A cysteine stands out at this site on a c-type cytochrome: it is the second in the Cys-X-X-Cys-His motif through which such proteins attach heme. The target comes from Thiomicrorhabdus, and the binder is a nanobody. Structures and outcomes here are all computed, so read every effect on binding as a prediction.

Target sequence: MPKVVEEAKEAVEQEVAAQVEKASEQVKEVVNAPAPEPAAVSGDKVYATCVGCHGAQGEGGVGPKLAGQAVDAVVDKLQRYKAGEQIGPLTGMMAPMASGLSDADMQAVAEYVNQL

Starting nanobody: QVQLQESGGGLVQAGGSLRLSCAASGNISSLNFEGWYRQAPGKEREFVAGIFRGETEYADSVKGRFTISRDNAKNTVYLQMNSLKPEDTAVYYCAAVSFRYRASYWGQGTQVTVSS

Predicted structure:
Amino acid sequence: MPKVVEEAKEAVEQEVAAQVEKASEQVKEVVNAPAPEPAAVSGDKVYATCVGCHGAQGEGGVGPKLAGQAVDAVVDKLQRYKAGEQIGPLTGMMAPMASGLSDADMQAVAEYVNQL
Amino acid sequence: QVQLQESGGGLVQAGGSLRLSCAASGNISSLNFEGWYRQAPGKEREFVAGIFRGETEYADSVKGRFTISRDNAKNTVYLQMNSLKPEDTAVYYCAAVSFRYRASYWGQGTQVTVSS
């Protein structure tokens, strides 16, 4: 009795493992496939909405210079603006701009301005 | 487009007052922000005062001394500067931003010189 049950259990475990491996390979293929829409978030395209205040090269203007700022610092400030934190005299302008950004948008734009 | 023209600058003794004007013309209904910046010789341009969605903001260095206001009938923004100090000496620039057109607009600047 125990030997027959143990052999059946091992056969089921091997079949489950093989199906998991096949499913894992299918997930890898889907994850690596290009997205059906044309983009990962592009930091330069997110930045287009910031140009009026921060300049085309992040050099500043109405808003402060962003060029070369650390990625984590930019993301932190955008998240704080989105959360409604009062950071400075122009928070009322930046909060609506940040509220439209996803976390992925914030990361992409931060990496973009860091390289300026 | 939008054109901004500053006026009202000049030479004044410390403790005195000046009123700057910024007349706006063109597609002014698109403006979301109007404000004043200043640049002293050898320094970066800095925020002085602004109006956004009817609310005013001030740099800490001018709070209690400067007042920004708008005359909607004349499409003119004013900066009343009281208790002027030599460190207020700068070229003062009017600025505006349109979120719709992703653009900022600047005047040519007006010199304010505060003598001790």

Residues are numbered sequentially along each chain, not by an antibody scheme. The target's motif runs from Cys50 to His54. Nearby lie a loop bearing Val62, another bearing Pro89 and Leu90, and helical Met93 and Met97. Every substitution is in the binder, and each variant is compared with the parent, the best design so far.

## Arg102 in CDR3

Is the R102Q variant predicted to be a weaker or stronger partner for the target? Much stronger, it appears. Arg102 only grazes the target's Ala48 and Gly52. Gln102 hydrogen-bonds to the backbone of Thr49, Val51 and Gly52 and packs against Thr49. Its shorter, neutral amide can both donate and accept hydrogen bonds, which probably suits this exposed backbone. The variant becomes the parent.

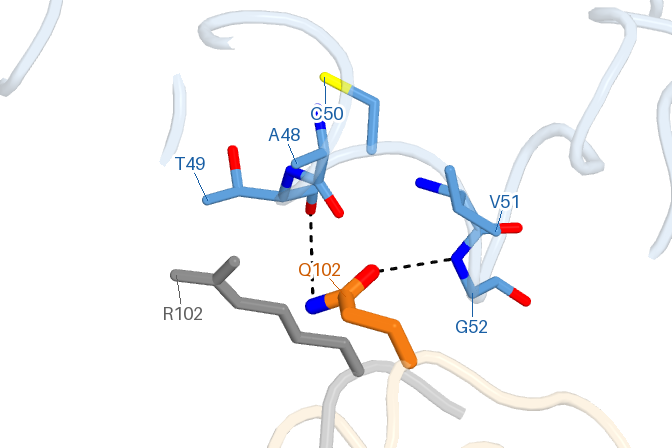
R102Q beside target Ala48 to Gly52, with the old side chain gray, the new one orange and target residues blue. Here and below, any dashes link polar atoms that lie close in one sampled model; only those that persist from model to model count as bonds in the text.

## Phe33 in CDR1

After F33I, is the binder expected to bind more or less avidly? Less avidly, it seems. Phe33 spans the target's Val62, Leu90 and Met93, whereas Ile33 reaches only Met93. The binder's Glu57 gains a hydrogen bond to the backbone of target Gly92, apparently too little to replace the ring's packing. The parent stays.

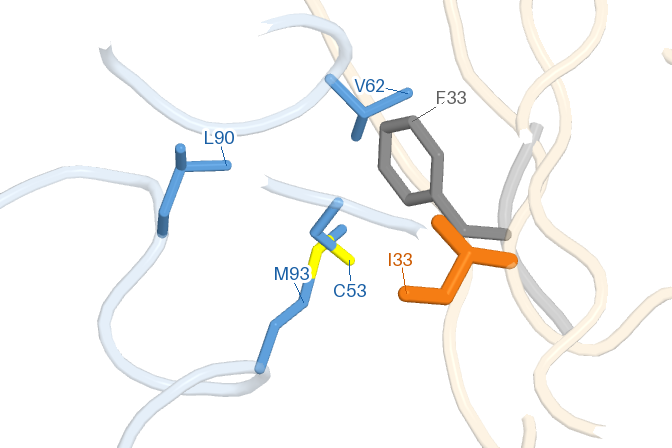
F33I with target Val62, Leu90 and Met93.

## Phe33 and Gln102

Any predicted binding penalty from F33L/Q102A? Yes, a large one. The variant has no reliable modeled placement on the target. It gives up both the ring that bridges three hydrophobic target residues and the amide that bonds to the backbone, so the blame cannot be divided. Neither substitution is kept.

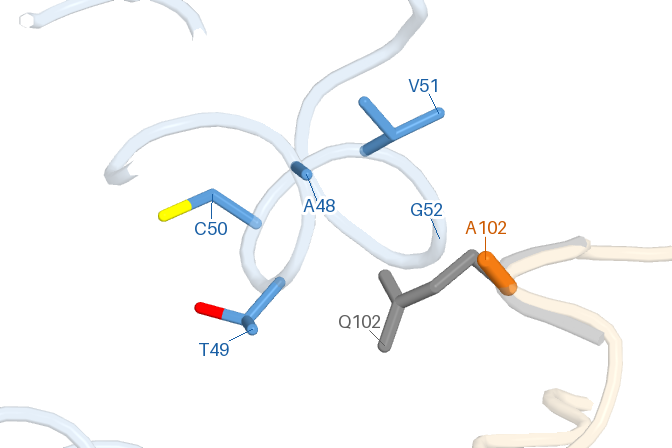
Q102A near target Ala48 to Gly52, with the variant laid onto the parent's pose.

## Arg53 and Ala95

Does R53M/A95I improve predicted binding? No, it makes it far worse. In the parent, Arg53 in CDR2 just brushes target Pro96, and Ala95 in CDR3 just brushes Val62. The variant's position on the target is uncertain, and such faint contacts do not explain the loss. Both substitutions are dropped.

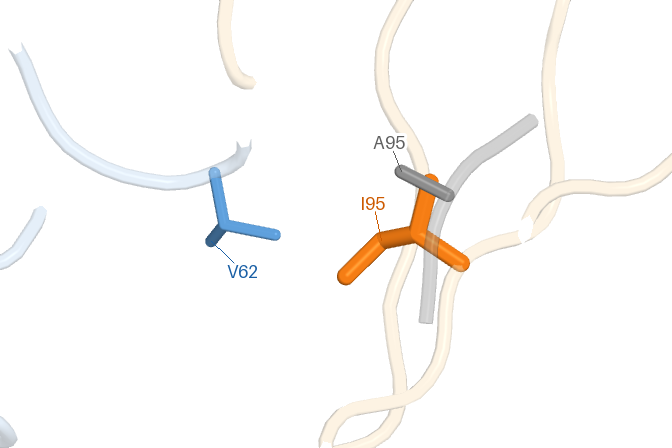
A95I with target Val62.

## Phe99 in CDR3

Would the F99W variant be preferred over the parent for engaging the target? No, the parent is predicted to bind better. Both rings rest on the target's Met97, so the contacts leave the difference unexplained, though the larger indole may fit less comfortably. Phe99 stays.

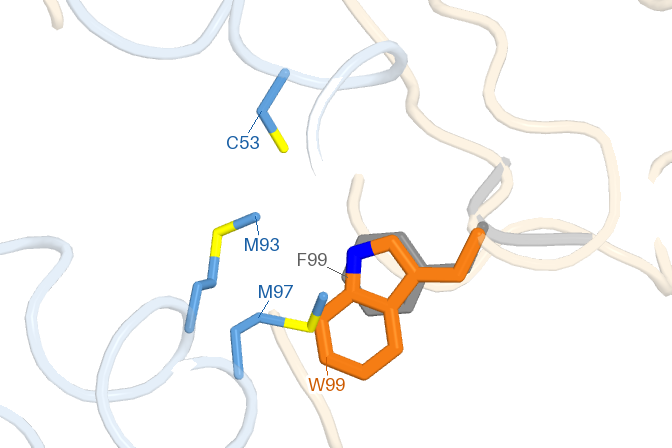
F99W with target Cys53, Met93 and Met97.

## Val97 and Gln102

For V97S/Q102T, which way does predicted binding move? Sharply downward. In the parent's CDR3, Val97 packs against target Gly52, Cys53 and Val62, while Gln102 bonds to the backbone. The variant finds no dependable pose. Serine offers less hydrophobic surface and threonine less reach, and either could be responsible. The parent stands.

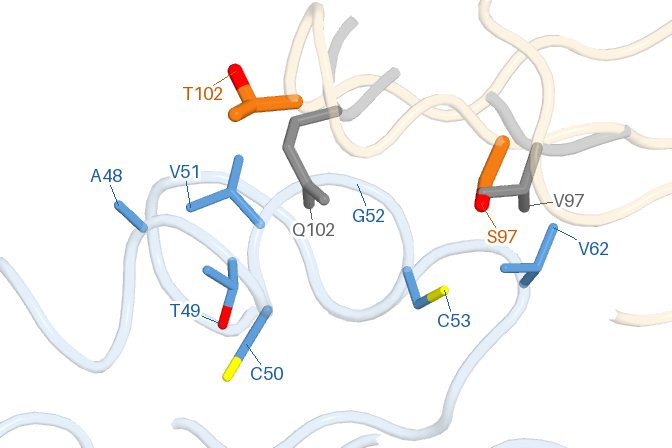
V97S/Q102T with target Ala48 to Cys53 and Val62.

## Glu57 in CDR2

Is the E57M variant a weaker or stronger partner in the model? Stronger, it appears. Glu57 lies against the target's Pro89, while Met57 lies against Leu90. A flexible, nonpolar side chain plausibly suits this hydrophobic loop better than a carboxylate does. E57M joins R102Q in the parent.

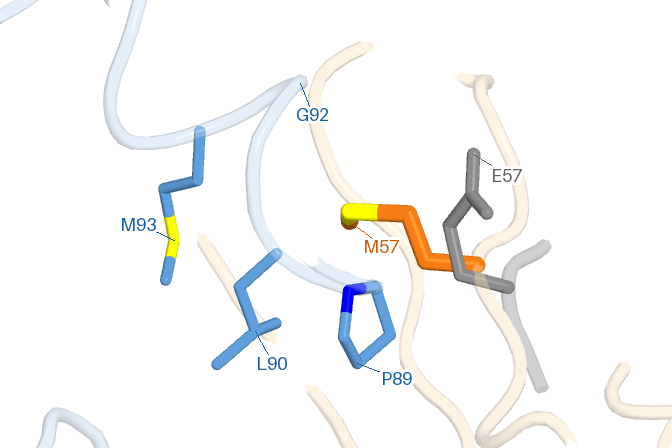
E57M with target Pro89, Leu90, Gly92 and Met93.

## Ala59 and Ser104

After A59I/S104Q, is the binder predicted to bind more or less avidly? More avidly, it seems. In CDR2, Ala59 scarcely reaches target Pro89, and Ile59 packs against it. In CDR3, Ser104 only skims Gly52 and Val62, whereas Gln104 hydrogen-bonds to the backbone of both and packs on Val62. Each longer side chain appears to close a gap, though their shares of the gain are unknown. Both are carried forward.

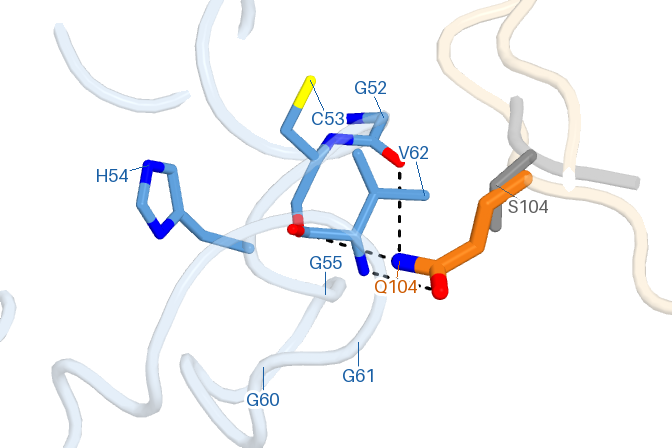
S104Q with target Gly52 to Gly55 and Gly60 to Val62.

## Phe33 and Tyr58

Any computed binding penalty from F33L/Y58I? Yes, a heavy one. Leu33 keeps target Met93 but loses Val62 and Leu90. In CDR2, Tyr58 grazes Pro89, and Ile58 makes no lasting contact.

The effects spread: the binder's Gln102 loses its hold on Thr49 and its hydrogen bond to Val51, bonding to the Ala48 backbone instead, and Gln104 picks up Gly61. The missing ring at 33 is a reasonable suspect, but Y58I may contribute. The parent is retained.

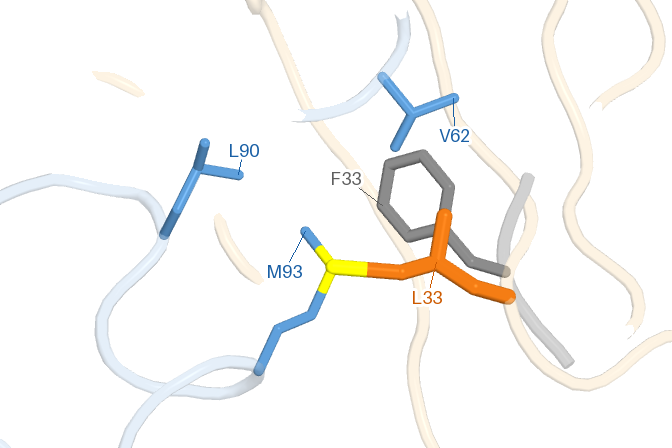
F33L with target Val62, Leu90 and Met93.

## Gln102 in CDR3

Does Q102L improve predicted binding? No, it makes it much worse. Gln102 both packs against and hydrogen-bonds to the target's Thr49, Val51 and Gly52. Leu102 merely touches Val51. Leucine has similar bulk but no polar group, which points to the hydrogen bonds as glutamine's main contribution. Gln102 stays.

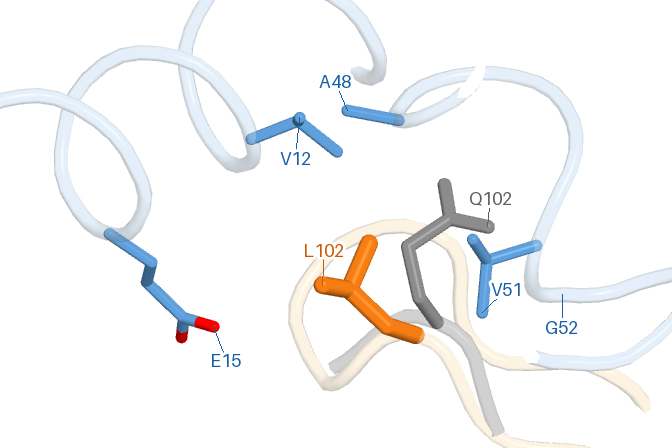
Q102L with target Val12, Glu15, Ala48, Val51 and Gly52, the old binder laid onto the new pose.

## Gln104 in CDR3

Would the Q104M variant be preferred over the parent? No, the parent is expected to bind far better. Gln104 links the backbones of target Gly52 and Val62, and with Met104 the model cannot place the binder confidently. Methionine has comparable length but lacks the amide, so reach alone seems insufficient. The substitution is set aside.

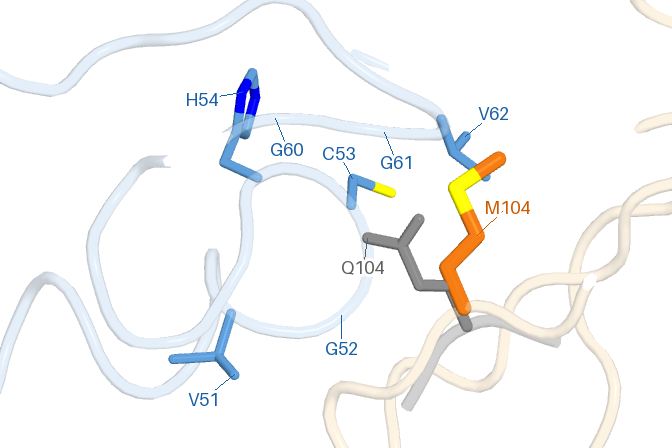
Q104M near target Val51 to His54 and Gly60 to Val62, with the variant laid onto the parent's pose.

## Phe99 in CDR3

For F99L, in which direction does modeled binding change? Neither, to any clear degree. Leu99 packs on target Met97 as Phe99 does, although the binder's Phe33 loses touch with Leu90. A medium-sized hydrophobic group seems sufficient here, aromatic or not. With no gain, the parent stays.

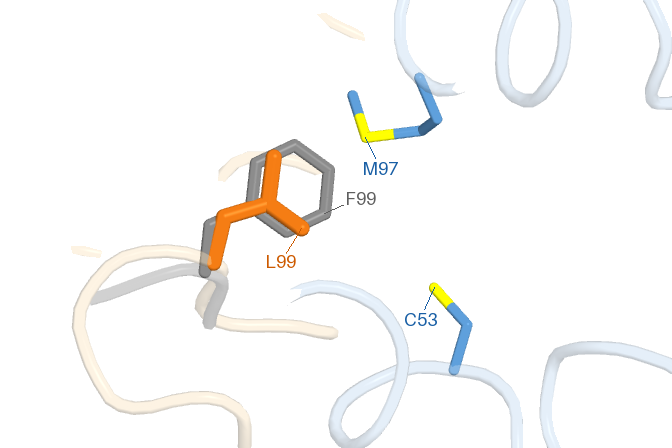
F99L with target Cys53 and Met97.

## Gln104 in CDR3

Is the Q104H variant a weaker or stronger predicted partner? Much weaker, it appears. His104 keeps the hydrogen bond to target Gly52 and packs on Gly61, but loses both the bond and the packing with Val62. The binder's Phe33 also loses Val62. The rigid imidazole probably cannot join the two backbone segments as glutamine does. Gln104 remains.

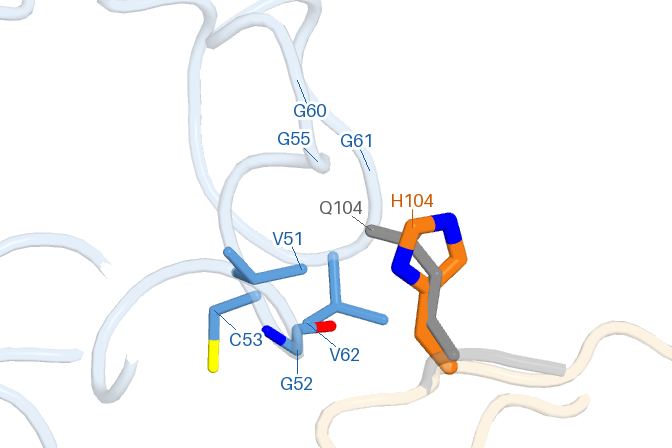
Q104H with target Gly52, Cys53, Gly61 and Val62.

## Val97 in CDR3

After V97L, is the binder expected to bind more or less avidly? Far less avidly, it seems. Leu97 still meets the target's Gly52 and Cys53 but loses Val62. Elsewhere in the binder, Phe33 loses Leu90 and Gln104 gains Gly61. Both side chains are hydrophobic, so the likely issue is shape, with compact valine fitting where longer leucine does not. Val97 stays.

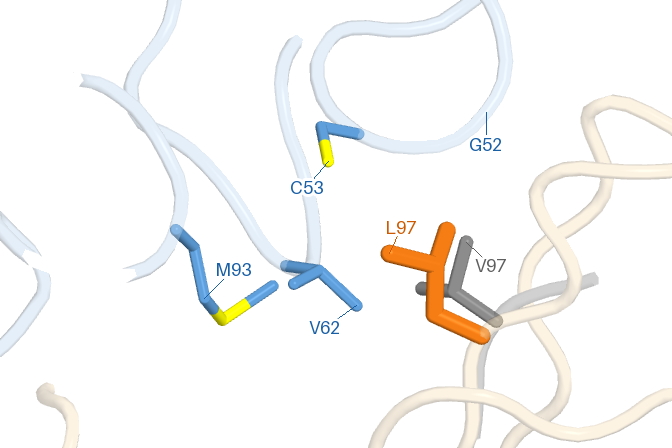
V97L with target Gly52, Cys53, Val62 and Met93.

## Phe33 in CDR1

Any predicted binding penalty from F33Y? None to speak of, and no bonus either. Tyr33 keeps the target's Val62 and Met93 while giving up Leu90. This suggests that a ring spanning the first two is what counts, and that a hydroxyl is tolerated. The parent keeps Phe33.

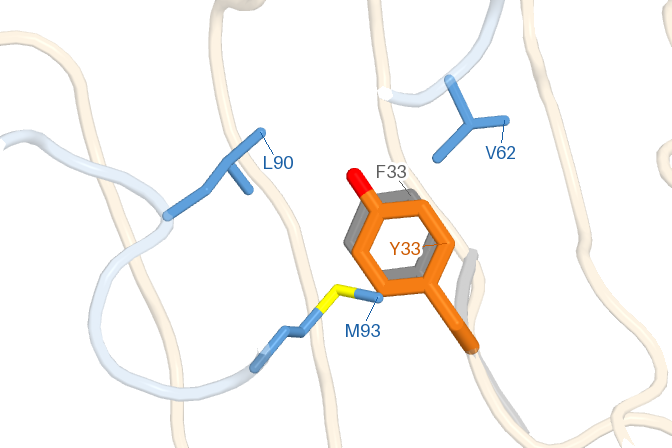
F33Y with target Val62, Leu90 and Met93.

## Phe33 in CDR1

Does F33P improve computed binding? No, it makes it worse. Of phenylalanine's three target partners, Pro33 retains only Met93, as isoleucine and leucine do. The binder's Phe99 gains contact with Cys53, but Gln102 loses its hydrogen bond to Thr49. Proline's small ring presumably cannot bridge to Val62. The variant is discarded.

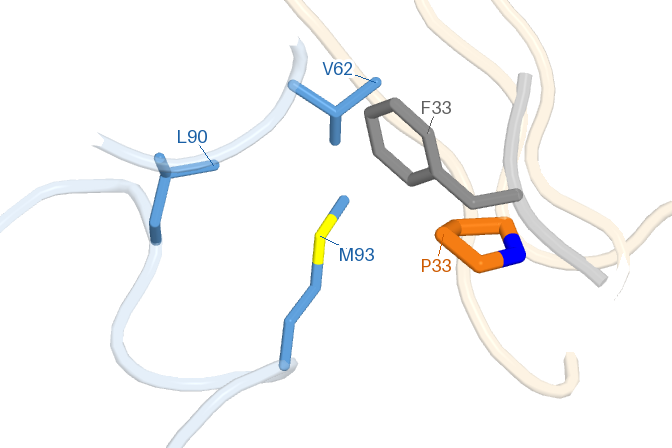
F33P with target Val62, Leu90 and Met93.

## Gln104 in CDR3

Would the Q104A variant be preferred over the parent? No, the parent binds much better in the prediction. Ala104 hardly reaches target Gly52 and Val62, and both hydrogen bonds disappear. Together with the methionine and histidine results, this suggests that the position needs both length and a well-placed amide. Gln104 is kept.

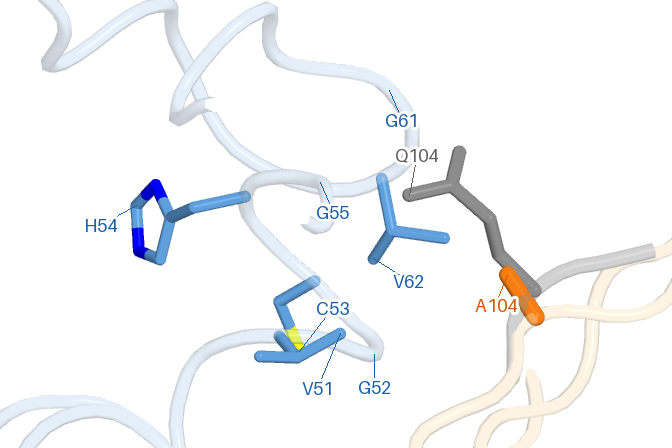
Q104A with target Val51 to Gly55, Gly61 and Val62.

## Arg53 and Phe99

For R53K/F99L, which way does predicted binding shift? It holds roughly level. Lys53 lacks the light contact of Arg53 with target Pro96, and Leu99 again takes over the packing on Met97. The binder's Phe52 gains Met97 while Phe33 loses Leu90. Since F99L alone is also neutral, lysine seems an acceptable stand-in for arginine. The parent is unchanged.

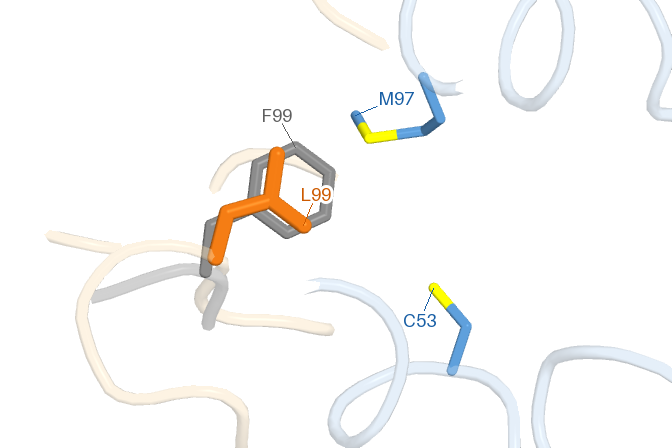
F99L with target Cys53 and Met97.

## Gln102 in CDR3

Is the Q102I variant predicted to be a weaker or stronger partner? Much weaker, it appears. Like leucine, Ile102 touches only target Val51 and forfeits the hydrogen bonds to Thr49, Val51 and Gly52. The binder's Gln104 gains packing on Gly61, but nonpolar contact apparently cannot make up for those bonds. The parent stays.

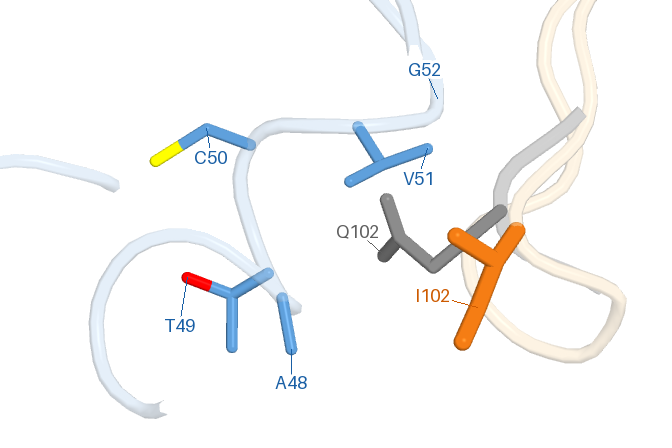
Q102I with target Ala48 to Gly52.

## What the target wants

The best design carries E57M/A59I/R102Q/S104Q. It has a confidently modeled interface and is predicted to bind far better than the starting nanobody.

Its sequence: QVQLQESGGGLVQAGGSLRLSCAASGNISSLNFEGWYRQAPGKEREFVAGIFRGETMYIDSVKGRFTISRDNAKNTVYLQMNSLKPEDTAVYYCAAVSFRYQAQYWGQGTQVTVSS

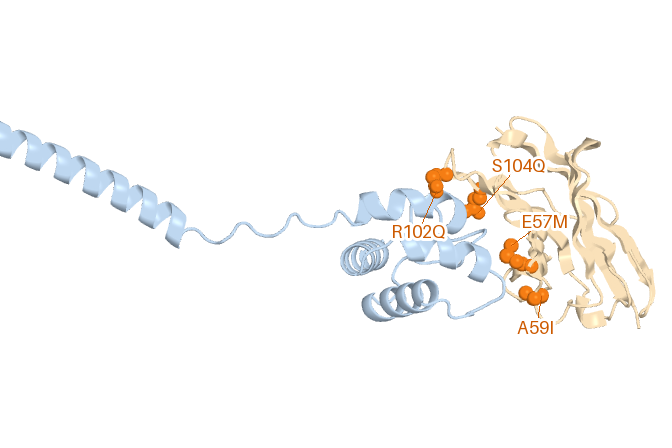
The whole final complex, with the target pale blue, the binder pale orange and the side chains that differ from the start as orange spheres.

Above all, the predictions favor glutamine at binder positions 102 and 104. Gln102 bonds to the target backbone at Thr49, Val51 and Gly52, and Gln104 ties Gly52 to Val62. They also favor an aromatic ring at 33, phenylalanine or tyrosine, spanning target Val62 and Met93, and compact valine at 97 against Gly52, Cys53 and Val62.

Toward the edges, the models prefer methionine at 57 against target Leu90 and accept phenylalanine or leucine at 99 against Met97. Ile59 covers Pro89, though its benefit is never separated from that of Gln104. The binder's Tyr37 and Trp106 also contact Val62, Phe47 meets Pro89 and Leu90, and Phe52 meets Gly92 and Met93, but none of these four is varied.

The predictions disfavor nonpolar replacements for either glutamine, histidine at 104, nonaromatic residues at 33, and extra bulk such as leucine at 97 or tryptophan at 99.